The target is an acyl-CoA dehydrogenase from an unclassified Variovorax: MTPKSPEAPLIEDAMLAIEQVLARVQAAAPGVLFYSPTELAKLPVEAQAVAQSAEAESYRSRPEHSAVHFCLTSACALLDVSQTLLNSPIDPSPHERERQWKQLVAHTKTAGRSAYRAALILADPQPPARKPSGVAADAQVA

The starting design is a 66-residue minibinder: VSFKGSSSEVDEVLEIMKKLLRSKIEKARKNGELRRPARLLEVFLEGIENGFDMEYFERVAEEVER

In silico complex, binder last:
Amino acid sequence: MTPKSPEAPLIEDAMLAIEQVLARVQAAAPGVLFYSPTELAKLPVEAQAVAQSAEAESYRSRPEHSAVHFCLTSACALLDVSQTLLNSPIDPSPHERERQWKQLVAHTKTAGRSAYRAALILADPQPPARKPSGVAADAQVA
Amino acid sequence: VSFKGSSSEVDEVLEIMKKLLRSKIEKARKNGELRRPARLLEVFLEGIENGFDMEYFERVAEEVER
């Protein structure tokens, strides 16, 4: 049994705060989906792909919420980094140190890429797919 | 690229992320074997606070993987 570190309450508080933010987003925009890594891991692999596609689609028509989606994804990846650090052996072998290091870097890269996507959306908040000429569909009656 | 014009929800998640990053940086510094990955966490925190430079972030990631 691994002793609980001082970071465990921080991780638990972060998870709760993320859930509270998600609840507010879903109340404001019913139909948006978000699957945490833990929830996805409980699904069969084929269902994971379907769930991820549905999640992405639920945000694609809501560009104002897409930035929040990528921030939430980044935060979940940072929780994976915290789990890696929390679960580290006290005196790891060279192999265990290498694995820790690769996991930490991999999760940090995932978190950073998702945060960057959120920043791009905030810098250029365009609606999802429009016709290249918005004139053709709505202007021709007169 | 910065997080300008963010909503209150984005701001709240960013604050959570910064708290997690600060904690991880401190833990990684205390564990000498994680000091190199701590550079990447620091660049990430800087990106959130002052604007994200993805080319620099990726370059640091490559450096810490070596």

The site is a largely hydrophobic surface formed by the target's helices, with charged residues such as Glu7, Arg24, Lys109 and Arg113 around it. The binder's first helix lies along target Ala14, Val21, Cys71 and Leu78. Its second and third helices and its loops cover the stretch from target Trp101 to Leu122. Every structure and every judgment about binding here comes from prediction, with nothing measured. Each mutant is made from the best design so far and compared with it.

Ala28→Val, in the binder's first helix, leaves predicted affinity about the same. Alanine has no steady contact with the target, while the larger valine reaches target Leu85. The added hydrophobic contact brings no clear benefit, so alanine stays.

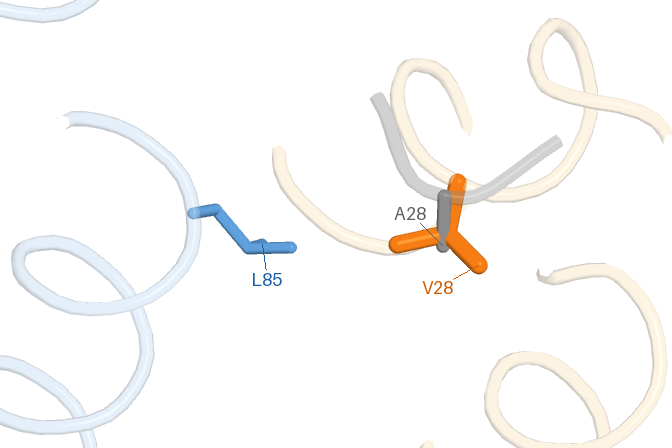
Ala28→Val beside target Leu85, with the old side chain in gray, the new one in orange and the target in blue. In every panel, a dashed line is a polar contact in that particular model; the description keeps to bonds found in a majority of the models.

Phe44→Val, in the second helix, is predicted to stabilize the complex. Phenylalanine lies against target Leu78, Ala111, Gly112 and Ala115, and valine keeps only Gly112. Elsewhere, some contacts lapse, but binder Phe3 and Met17 gain target Cys71, and binder Leu20 gains target Leu78. The smaller side chain may let its neighbors settle closer. Val44 is carried forward.

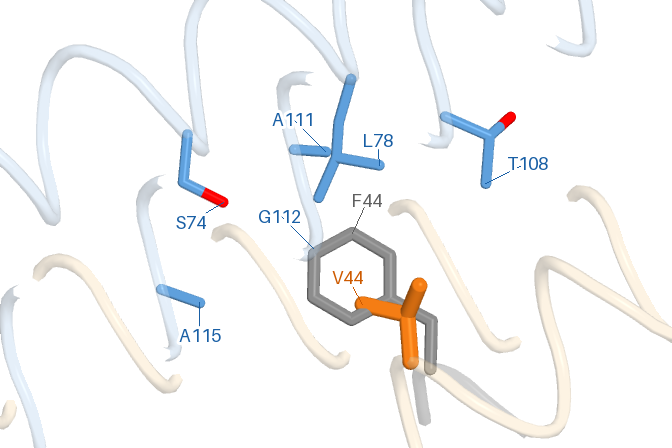
Phe44→Val among target Leu78, Ala111, Gly112 and Ala115.

Ser23→Tyr, in the first helix, scores about level with the best design so far. Serine only grazes target Leu10, whereas the ring rests on both Glu7 and Leu10. Hydrogen bonds appear elsewhere, but binder Ile16, Lys24 and Lys27 lose some packing, which may offset the gains. Serine stays.

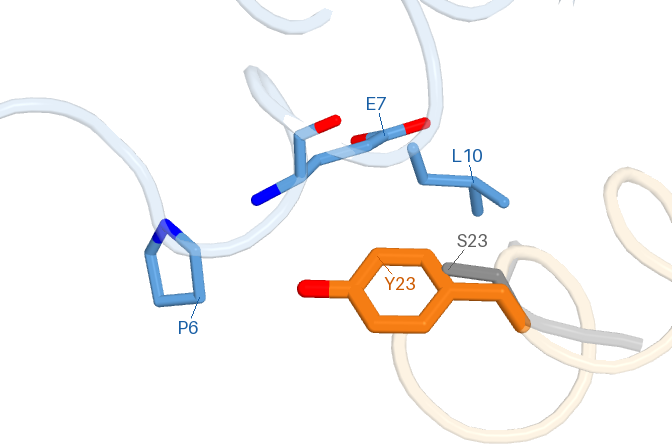
Ser23→Tyr near target Pro6, Glu7 and Leu10.

Ser23→Ala also makes no appreciable difference to predicted affinity. Alanine just brushes target Glu7 and Leu10. With serine, tyrosine and alanine faring alike, this position seems to need neither bulk nor a hydroxyl. The substitution is set aside.

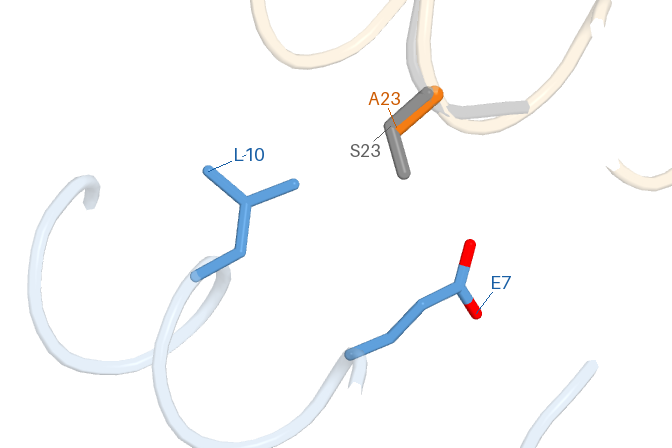
Ser23→Ala near target Glu7 and Leu10.

With Glu33→Asp, in the second helix, the model finds binding about as likely as before. Glutamate makes only glancing contact with target Arg97 and Trp101, while aspartate forms a salt bridge with Arg97. Water competes for charged groups, which may explain why the pair adds so little. Glu33 remains.

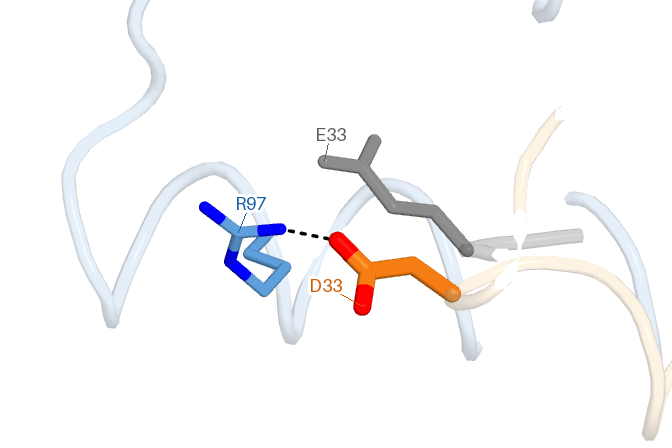
Glu33→Asp beside target Arg97.

Phe52→Ser, in the loop before the third helix, is predicted to destabilize the complex severely. The ring covers target Ala115, Tyr116 and Ala119, and with serine the binder cannot be placed reliably. A small polar side chain probably leaves this hydrophobic patch uncovered. Phenylalanine is retained.

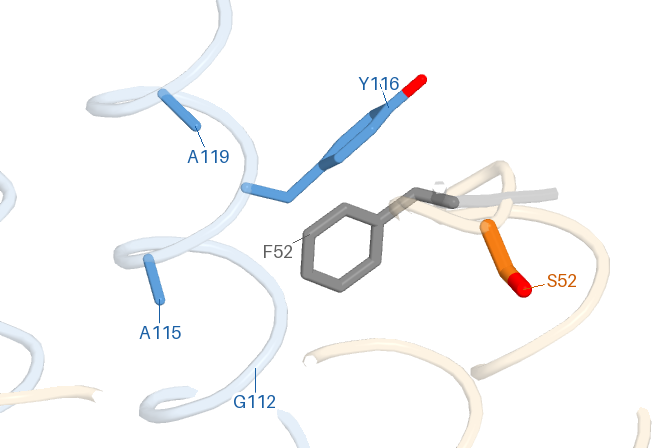
Phe52→Ser with target Gly112, Ala115, Tyr116 and Ala119.

Arg36→Phe, in the second helix, scores far below the best design so far and is dropped. Arginine lies against target Trp101, while the mutant has no dependable bound structure. Tryptophan's ring pairs well with a positive charge, so arginine's charge or flexible reach may supply something that phenylalanine cannot.

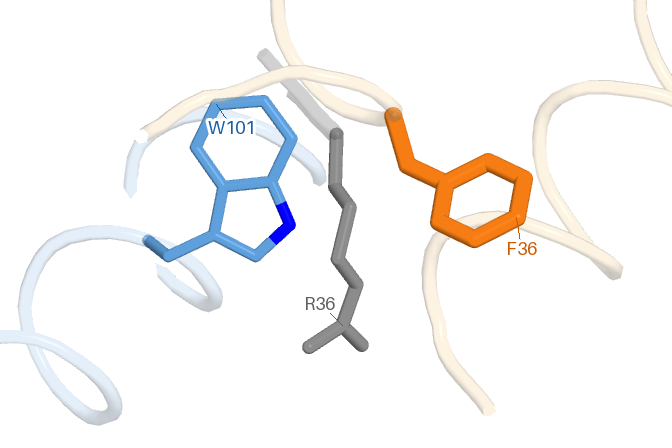
Arg36→Phe beside target Trp101.

Lys27→Ile, in the first helix, is about neutral for predicted stability. Lysine forms a salt bridge with target Glu7, and isoleucine still touches that residue without pairing charges. This bridge appears dispensable, although lysine stays in the design.

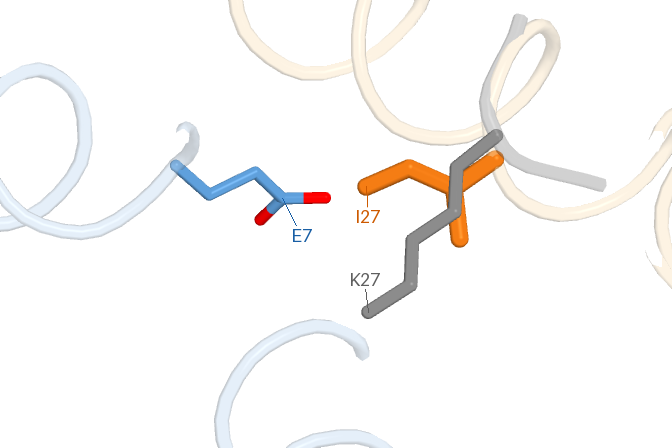
Lys27→Ile beside target Glu7.

Predicted affinity also holds steady with Ile16→Val, in the same helix. Isoleucine meets target Ala14, Ala17 and Ile18, while valine, one carbon smaller, reaches only Ala14. The lost packing may be minor, or balanced by a new hydrogen bond from binder Lys24 to target Ser82. Ile16 is kept.

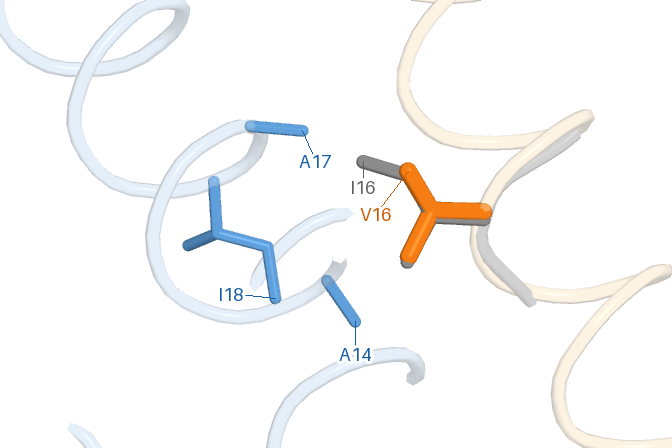
Ile16→Val with target Ala14, Ala17 and Ile18.

Leu41→Arg, in the second helix, makes the design much less likely to bind, by the model. Leucine touches target Thr108, and the mutant's placement is too uncertain to read contacts from. A plausible cause is the cost of burying a long, charged side chain in mostly nonpolar surroundings. Leucine stays.

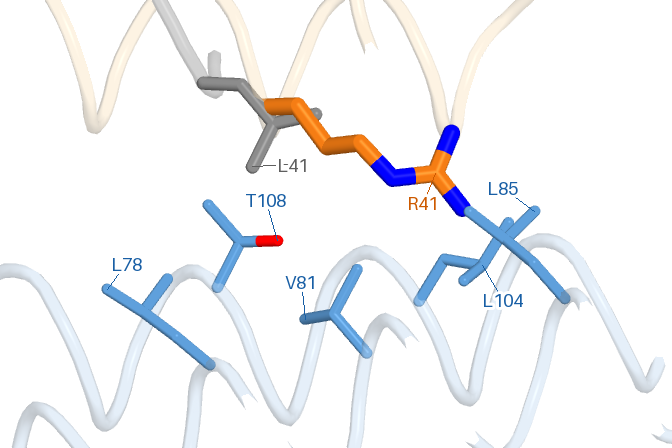
Leu41→Arg, laid onto the earlier design's pose, among target Leu78, Val81, Leu85, Leu104 and Thr108.

For Phe57→Asn, in the third helix, predicted affinity is far lower. Phenylalanine rests on target Lys109 and Gly112, and no convincing complex emerges with asparagine. Glycine leaves room on a helix surface for a broad ring, and a short polar amide probably fills that space poorly. The mutant is discarded.

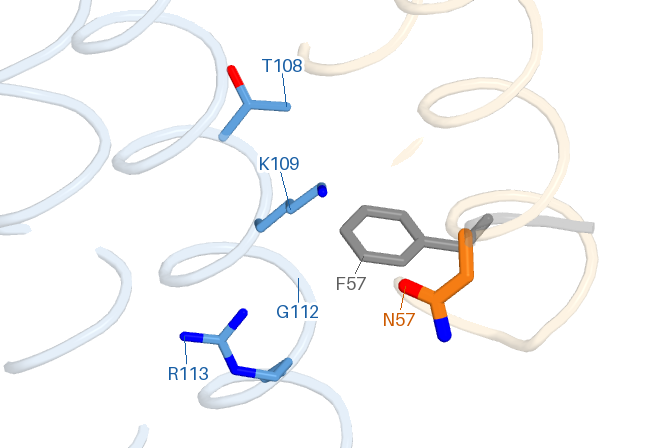
Phe57→Asn with target Thr108, Lys109, Gly112 and Arg113.

Val1→Tyr, at the binder's N-terminus, scores on a par with the best design so far. Tyrosine keeps valine's contacts with target Tyr116, Ala119 and Leu120 and adds Ala123, while binder Phe3 loses target Cys71. The wider reach gives no net advantage and is not adopted.

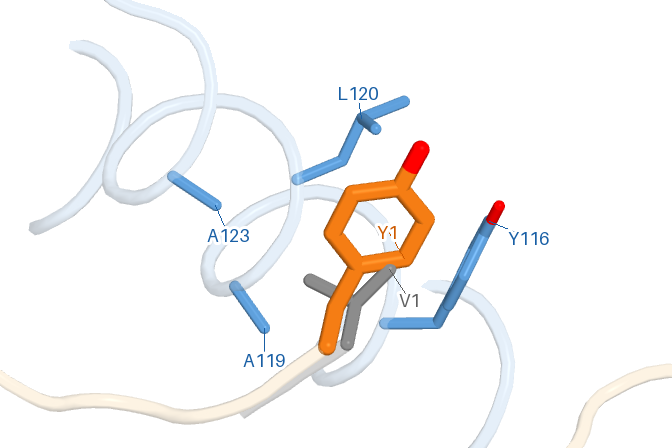
Val1→Tyr with target Tyr116, Ala119, Leu120 and Ala123.

Leu20→Trp, in the first helix, leaves the complex about as stable in the model. Leucine sits among target Leu10, Ala14, Leu78 and Leu79. Tryptophan keeps Leu78 but shifts to Val81 and Ser82, hydrogen bonding to the latter, while nearby binder residues lose some packing. This looks like an even trade, and leucine remains.

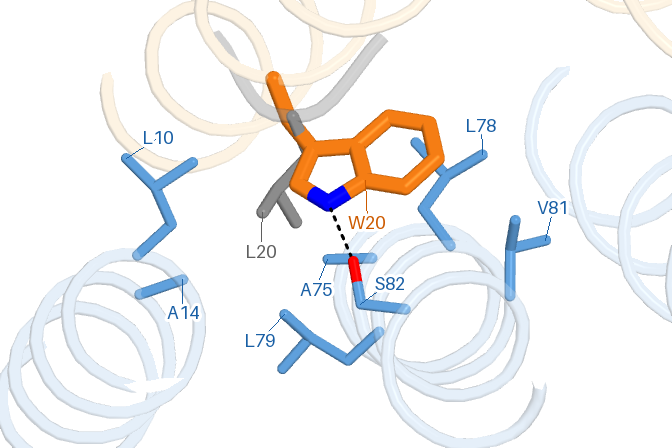
Leu20→Trp among target Leu10, Ala14, Leu78, Leu79, Val81 and Ser82.

Phe3→Val, in the N-terminal loop, lowers predicted affinity and is rejected. The ring spans target Cys71, Ala118, Ala119 and Leu122, of which valine retains only Ala119. The same exchange helps at binder position 44, but here the ring seems to fill space that its neighbors cannot.

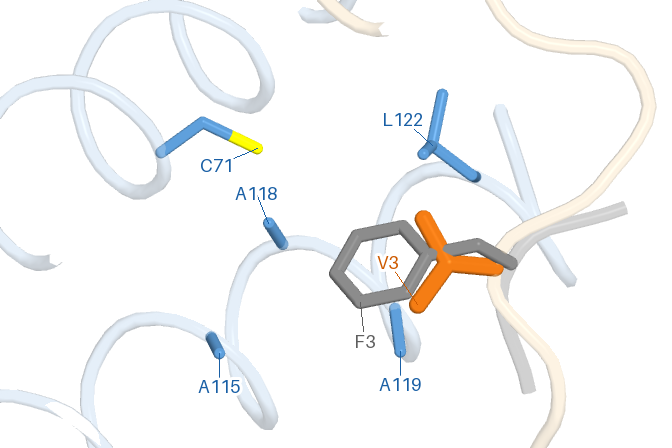
Phe3→Val with target Cys71, Ala115, Ala118, Ala119 and Leu122.

Val1→Met scores above the best design so far. Methionine touches the same target residues as valine: Tyr116, Ala119 and Leu120. Binder Lys24 gains a hydrogen bond to target Ser82 and binder Val64 meets target Trp101, while some other packing is lost. These contacts do not clearly explain the gain, though a flexible chain may fit better than valine or tyrosine. Met1 is carried forward.

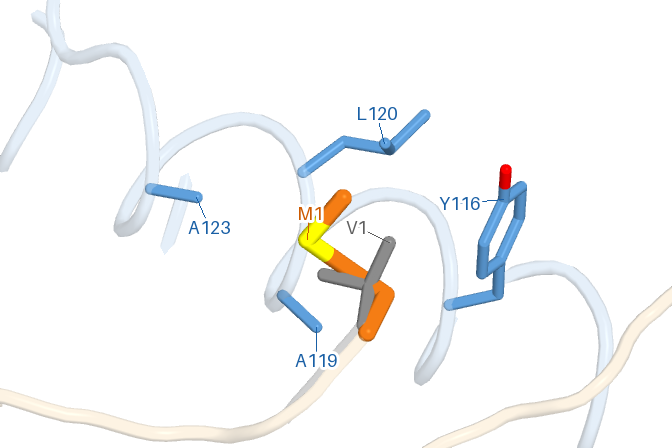
Val1→Met with target Tyr116, Ala119, Leu120 and Ala123.

With Pro37→Tyr, in the second helix, predicted affinity is higher. Proline contacts only target Trp101. Tyrosine keeps that contact, reaches target Leu104 and hydrogen bonds to target Thr108, which binder Leu41 no longer touches. The ring and hydroxyl may both contribute, and removing proline may also steady the helix. Tyr37 joins the design.

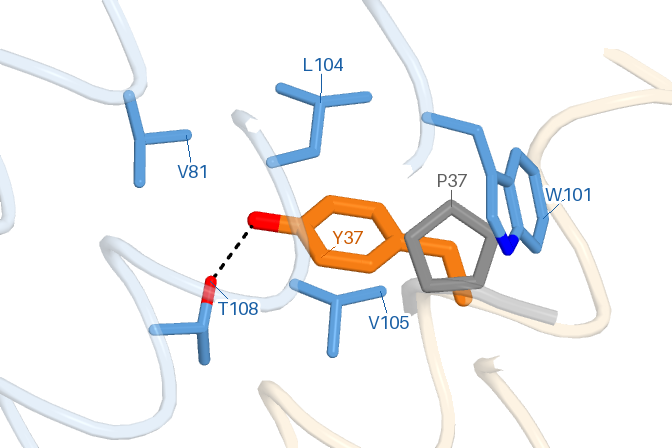
Pro37→Tyr among target Val81, Trp101, Leu104, Val105 and Thr108.

Lys24→Leu, in the first helix, scores about the same as the best design so far. Leucine preserves the packing against target Val81 and Ser82 but gives up lysine's salt bridge to Glu7 and hydrogen bond to Ser82. Those polar links seem to offer little net advantage over nonpolar contact. Lysine stays.

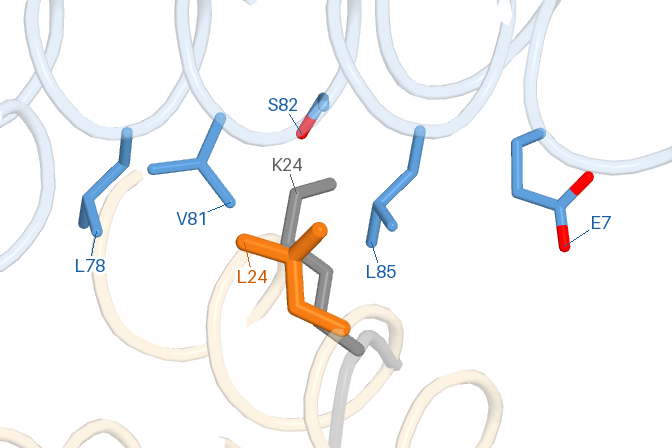
Lys24→Leu near target Glu7, Val81 and Ser82.

The best design overall combines Val1→Met, Pro37→Tyr and Phe44→Val, and it scores far above the start, with a confidently predicted interface: MSFKGSSSEVDEVLEIMKKLLRSKIEKARKNGELRRYARLLEVVLEGIENGFDMEYFERVAEEVER

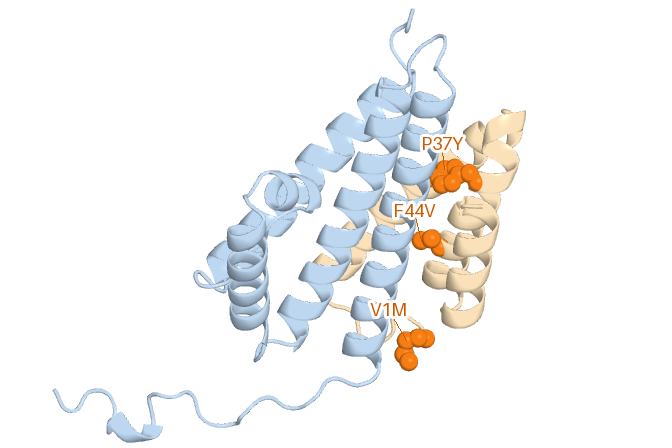
The final complex, with the target in pale blue, the binder in pale orange and binder Met1, Tyr37 and Val44 as orange spheres.

Against this target, the predictions favor hydrophobic cover for the stretch from target Gly112 to Ala123, where small residues leave room for large partners. Binder Phe3, Phe52 and Phe57 appear to carry much of this cover, with flexible methionine preferred at position 1. Size has to suit the spot, since valine outscores phenylalanine at position 44. Around target Trp101 and Thr108, the favored binder residues are arginine at 36, a tyrosine that both packs and hydrogen bonds at 37, and nonpolar leucine at 41.

The binder's first helix supplies further hydrophobic contact through Val13, Ile16, Met17 and Leu20, and it tolerates the substitutions tried at 16, 20, 23, 24, 27 and 28 without clear gain. Binder Glu12, Glu58 and Glu65 pair with target Arg24, Arg113 and Lys109, respectively, though their importance is untested. The predictions argue against small or polar replacements for the rings at 3, 52 and 57, against phenylalanine at 36, and against a long, charged side chain at 41.